Student: The target is an AB hydrolase-1 domain-containing protein from Pseudomonadota.

Target sequence: MYYASSDDLRLYARHYPAPDESYRSVICLAGLTRNSRDFHALATYLSTHPETPRNVYCLDYRGRGQSEFDPNWRNYMPNVELDDVLDFLTIQGLHQVGIVGTSRGGIVTMLMAAARPTVMGPVVLNDIGPVIETRGLARIMNYVRRMPTPKTWADAMQIMRDINERGFPGNTDAQWDQMARSVFEERKGRLVLSYDRKLAKAMSTTDLSRPFPPLWPEFIALSKMPTFVIRGEYSDILSADTLNEMVERHPNLRSMTIPEQGHAPTLAERDQIEAIASFFAVND

Starting minibinder: DEDDEIIERIDRVLDFLFDNGEDEYENLDEILTRLRNKLLRVDSEEGKRALRAIAREIFGGSSPEEVVERMRRRRIDAERVLRFLRRVR

In silico complex, binder last:
């Protein structure tokens, strides 16, 4: 389904319908270079759940997936992406919506809590918190700038391995293939990026000589919502120390650490999916 | 097919602008991104013909370097093209 941004971009959201509207709707918000396809397994399970089937909407930000690219790359920033998400919620008439935010999507979620807490329900933060480790941010900025365009799907899988093998040493070929298909797409027999390369320009405005400014006020705004934080054991973005401080500062926070995975857990494995579904069901 | 070839050419020039820095070619980057979006969105034959005519005006040369040079020399009226692209439906 498509909706228009306030500045007339055509934006895409993937809808996974439930049988009715008995249970809270959920939105899924992707990482920086990622898109709605990352959430297919989770959204399929949540929308077809045997006891609590819920509508799920997986959004493509401007410059990603099936959404239009922004003529002005300076708009590739979390505040603008938040405004687009809020426009989507208004158009769909969604209230008290459950949110799953991976990485960048979790940043947008924390900003939403500070700006429009009344539209939010229970929140899942996937491998992101108010303190973003510089090492992980530098790694992301480097590969976003230098992402090659593969000629074959085998080459695309190898690119995913080269970037992610240290964080995901246990990935199967099927898992590498799935990751590649979220980042690249086939158009008329050619492989292309699923995101605007100019995202690298937006990222280049970040000063890596200093720690990324903490989002503690925005995270504390989530104190009004049940919150579930998922952390990859090998995460170079969300430290264990930051997660411990999040637990101390938030009155209603659960956490789950995924063994032998880095930034970010795919939310495609059975235990991850079931934990998220249970979290939403308990907080209906 | 013709629209797919135009989009591929757009992407090559956008890649060239990216590799060489945006500040040198700001208007061309915006024009090409807007043209790309419109080529993917517009379904009317009249609109598609108009978009293809603008593409031919921009891509008079065959290489990304030639397209950039035409813009630098102001052989393309950027304000007219941007105004037109906003109106194509």

All structures and changes in binding here are predicted, not measured.

Is the R34W/R36V variant predicted to bind more strongly or weakly than the starting design?

Tutor: Far more weakly. In the binder's second helix, R34 rests against target P71, and R36 against target F69, near the like-charged R187. The variant has no reliable pose. The long arginines may fit here better than a bulky ring and a short branch.

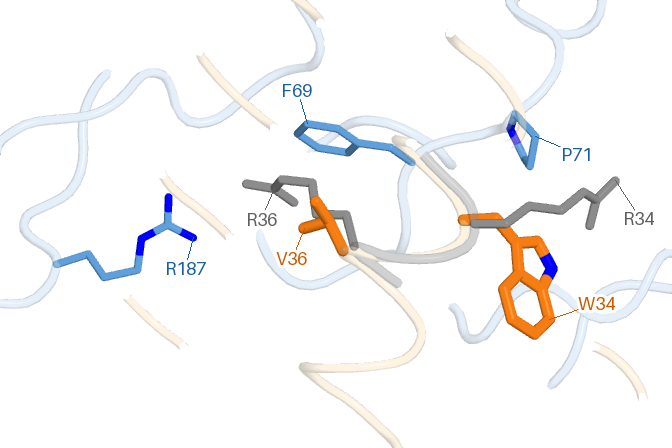
R34W/R36V laid onto the earlier pose near target F69, P71 and R187, with old side chains gray, new ones orange and target residues blue. The close-ups each come from a single predicted structure, whose polar contacts are dashed; the discussion ignores those that don't recur across predictions.

Student: Does D15E/E22V/E79R retain less predicted affinity than the start?

Tutor: No, it holds more and becomes the running best. The contacts don't readily explain why. In the first helix, position 15 trades a salt bridge with target R197 for glancing contact with it and T149, while positions 22 and 79 make no steady contact. Binder R12 no longer sits near target R190, which may ease repulsion.

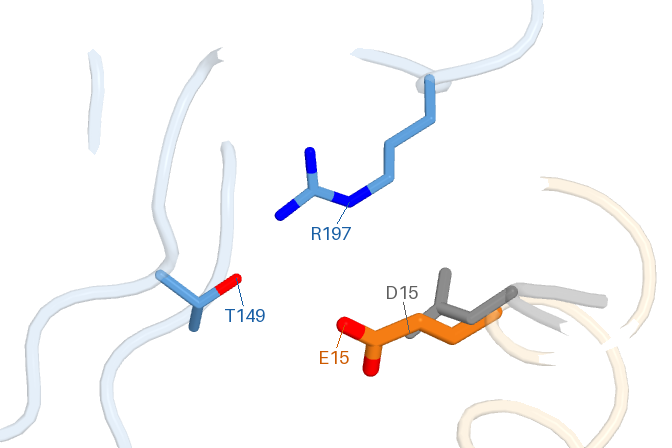
D15E beside target T149 and R197.

Student: Suppose I7M/V22T/R34G were introduced. What would happen to binding?

Tutor: It would probably weaken. Position 7 still only grazes target R187, and loop position 22 stays uninvolved. Glycine at 34 gives up most of the contact with target P71 and may destabilize the helix. Binder D23 also loses its salt bridge to target K201.

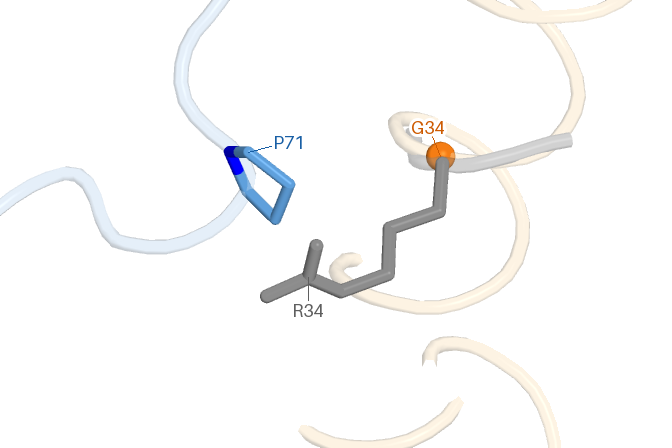
R34G beside target P71.

Student: If I7T/E26D/R36E were made, would predicted binding suffer?

Tutor: Yes, badly, and no convincing pose emerges. Binder E26, in the second helix, pairs with target R74, which a shorter aspartate may not reach. An acid at 36 might seem suited to nearby target R187, but any benefit fails to rescue this combination.

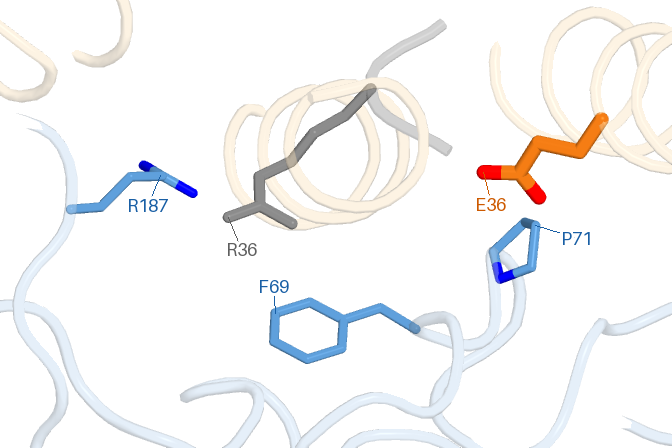
R36E laid onto the earlier pose near target F69, P71 and R187.

Student: Would F18Y/D29Q/E30K be a predicted gain or loss?

Tutor: A large loss. Y18 keeps the ring's packing on target R197 and A200 and adds a hydrogen bond to the backbone of R145. Binder K30 settles against target P71. But Q29, though still touching target K198, cannot keep aspartate's salt bridge. Losing that pair and adding a lysine near a basic surface may outweigh the new contacts.

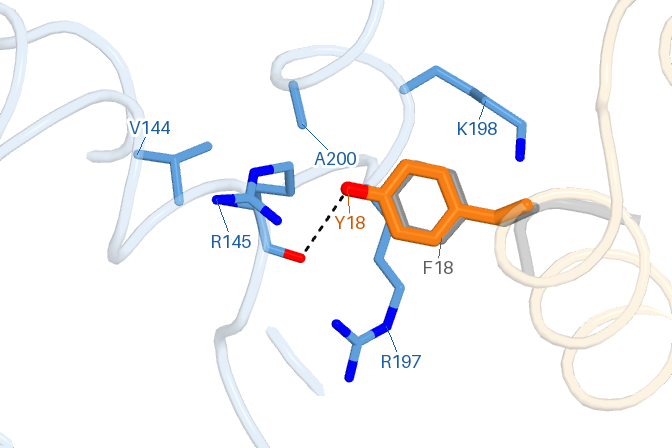
F18Y among target V144, R145, R197, K198 and A200.

Student: Rate D11I/E26I as a modification.

Tutor: Very harmful, most likely, with no dependable pose. Binder D11 forms salt bridges with target R187 and R190, and E26 with target R74. Isoleucine can make none of these, which plausibly explains the loss, though the two substitutions can't be separated.

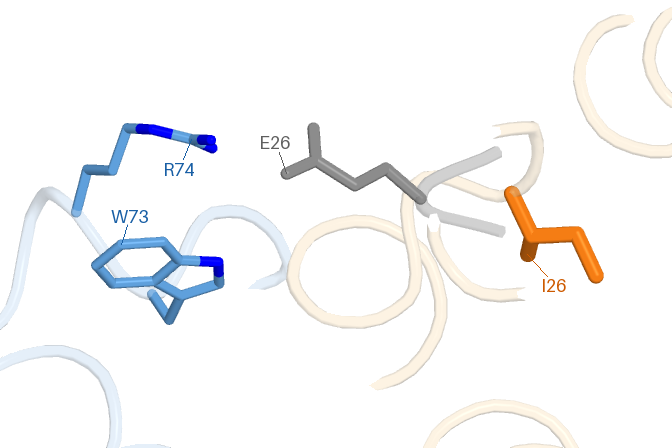
E26I laid onto the earlier pose near target W73 and R74.

Student: Is D4E/L14Q modelled as a stronger or weaker binder than the running best?

Tutor: Stronger, so it carries forward. Early in the first helix, D4 pairs with target K188. The longer glutamate packs against target R187 and K188 and forms salt bridges with R187 and R190, so reach may matter. Binder Q14 now brushes target K198, and V22 rests on target K201, so E4 can't take sole credit.

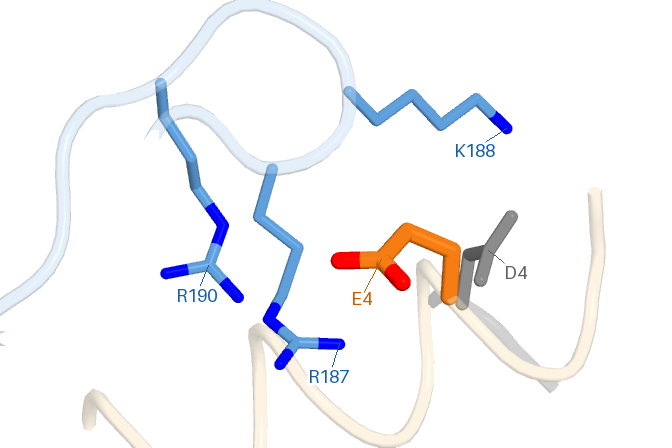
D4E beside target R187, K188 and R190.

Student: Does E8M/L40F retain less predicted affinity?

Tutor: Yes, it retains less. Binder M8 lies against target R190 as glutamate did, and F40, like leucine, only skims target R10 and R187. Nearby, binder E4 exchanges its bridge to target R187 for one to K188, D11 loses its bridge to R190, and binder R41 stops packing on target R10. Removing an acid may unsettle this charged network.

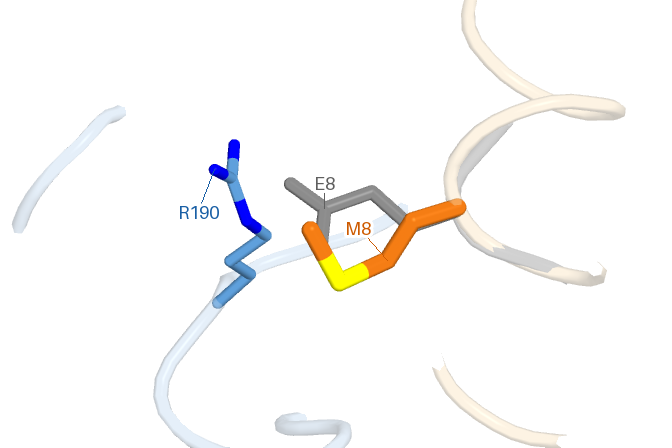
E8M beside target R190.

Student: Suppose E26R/N37F were introduced. What would happen?

Tutor: Binding would probably weaken sharply, and the pose becomes uncertain. E26R puts a positive charge opposite target R74. Binder N37 packs on target E68 and hydrogen-bonds to the backbone of F69, a bond phenylalanine's side chain cannot make. Either could be responsible.

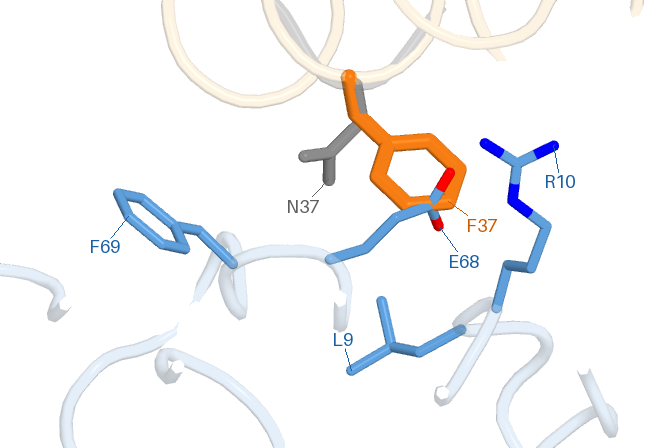
N37F laid onto the earlier pose near target L9, R10, E68 and F69.

Student: If E4R/F18L were made, would predicted binding suffer?

Tutor: Yes. Binder R4 touches target K188 but loses the salt bridges to R187 and R190, and D11 also lets go of R190. The smaller L18 keeps target R197 but loses A200. New contacts elsewhere, including a hydrogen bond from binder T33 to target K198, apparently don't compensate.

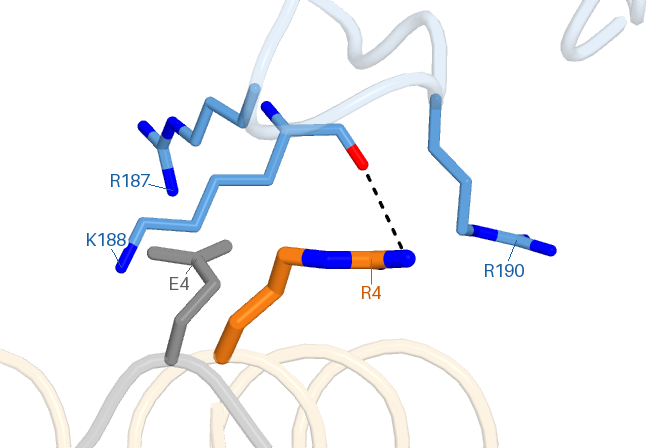
E4R beside target R187, K188 and R190.

Student: Would I7L/E15D be a predicted gain or loss?

Tutor: A gain, and the new running best. Binder L7 packs against target R187, which isoleucine only grazed. Returning to D15 restores the salt bridge with target R197, and binder D11 gains one with R187. This suggests the earlier improvement involving E15 came from its companion substitutions, although neither variant isolates position 15.

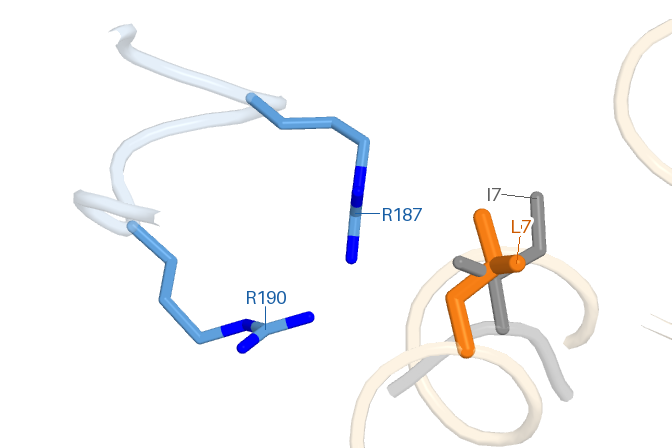
I7L beside target R187 and R190.

Student: Rate D15E/R36L.

Tutor: Very harmful, most likely, leaving no trustworthy pose. The substitutions disturb binder D15's pairing with target R197 and R36's packing on target F69. Earlier designs dock with E15, so suspicion falls on R36L. Arginine's fit there may be worth its closeness to target R187.

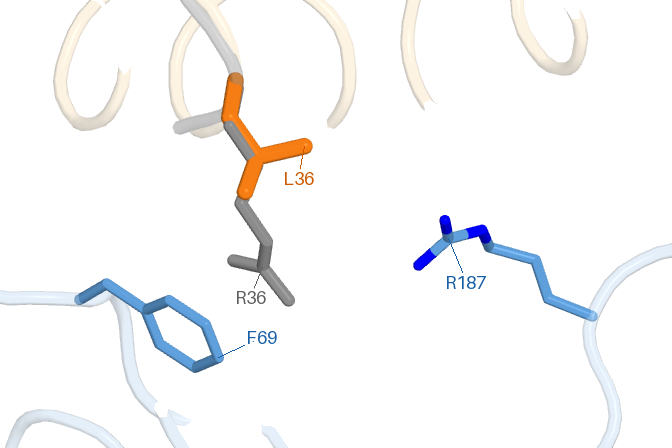
R36L laid onto the earlier pose near target F69 and R187.

Student: Is E4R/E8Q predicted to be stronger or weaker than the running best?

Tutor: Weaker. Binder R4 again forfeits the bridges to target R187 and R190, and now sits near the like charge of K188. Binder Q8 only brushes target R190, and L7 no longer packs on R187. This basic patch seems to prefer acids.

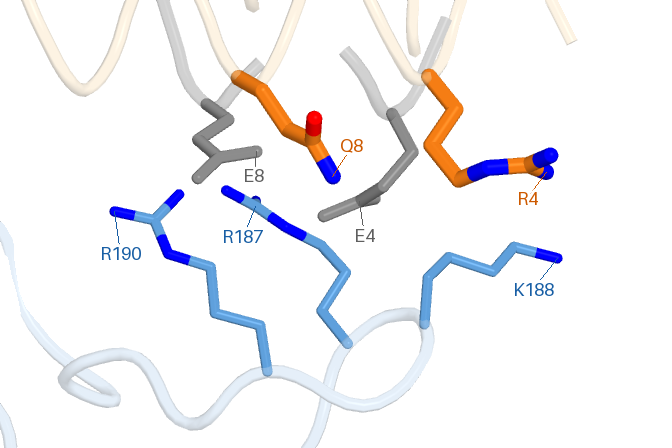
E4R/E8Q beside target R187, K188 and R190.

Student: Does D29Q/N37S retain less predicted affinity?

Tutor: Yes, far less, without a credible pose. Glutamine removes the charge that pairs binder D29 with target K198, and serine may be too short to reach the backbone of target F69 as binder N37 does. Both variants containing D29Q fare very poorly, though it never appears alone.

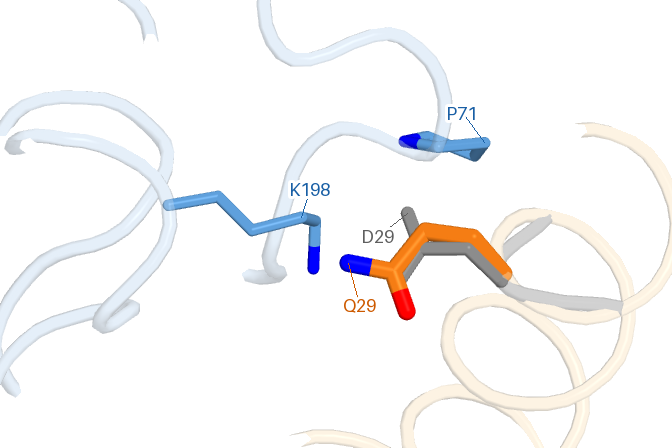
D29Q laid onto the earlier pose near target P71 and K198.

Student: Suppose E4M/L7V were introduced. What then?

Tutor: Binding would probably weaken. Binder M4 keeps the packing on target R187 and K188 but forms no salt bridges, and the shorter V7 only skims R187. Binder D11 loses its bridge to target R190, while binder R12 comes near that like charge. Packing alone seems a poor replacement for charge at position 4.

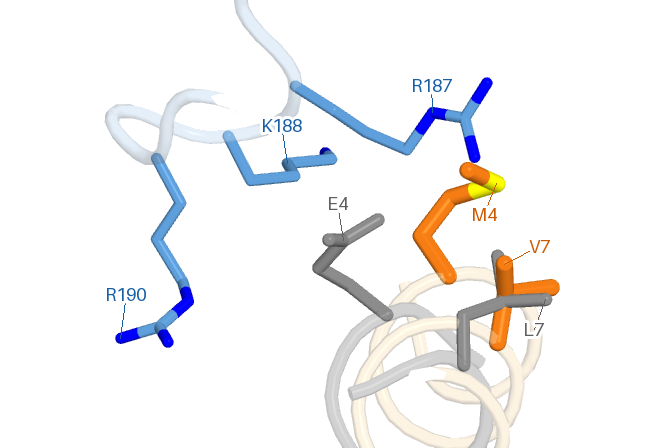
E4M/L7V beside target R187, K188 and R190.

Student: If D23F/R36F were made, would predicted binding suffer?

Tutor: Yes, severely, and the binder finds no reliable placement. Loop residue D23 can no longer pair with target K201, and a rigid ring replaces the flexible arginine lying on target F69. Either loss may contribute.

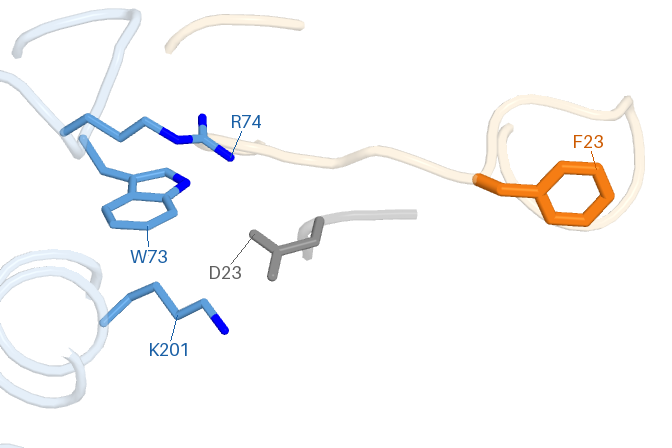
D23F laid onto the earlier pose near target W73, R74 and K201.

Student: Which design is best overall?

Tutor: The one reached with I7L/E15D: DEDEEILERIDRVQDFLFDNGVDEYENLDEILTRLRNKLLRVDSEEGKRALRAIAREIFGGSSPEEVVERMRRRRIDARRVLRFLRRVR

It carries D4E/I7L/L14Q/E22V/E79R relative to the start, with D15 restored. It is predicted to bind far better, with a confidently modelled interface.

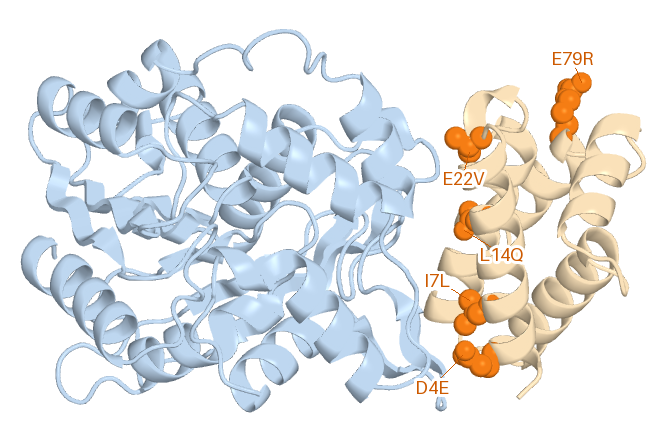
The final complex, target pale blue and binder pale orange, with side chains that differ from the start as orange spheres.

Student: What does this target want from a binder?

Tutor: The predictions favor acids facing its arginines and lysines. On the first helix, that means E4 and D11 for target R187 and R190, E8 alongside R190, and D15 for R197. Further along, binder D23, E26 and D29 pair with target K201, R74 and K198.

They also favor close packing: leucine at 7 against target R187, and phenylalanine at 18 against target R145, R197 and A200. On the second helix, binder T33, R34, R36 and N37 cover target E68, F69 and P71, with N37 bonding to the backbone. Binder R41, never varied, pairs with target E68.

The predictions argue against neutralizing or reversing the interface acids, shrinking positions 7, 18 or 34, and replacing N37 or R36. Every variant that replaces R36 loses a reliable pose, despite the like charge beside that arginine. Since the substitutions all come in groups, each single-position preference remains an inference.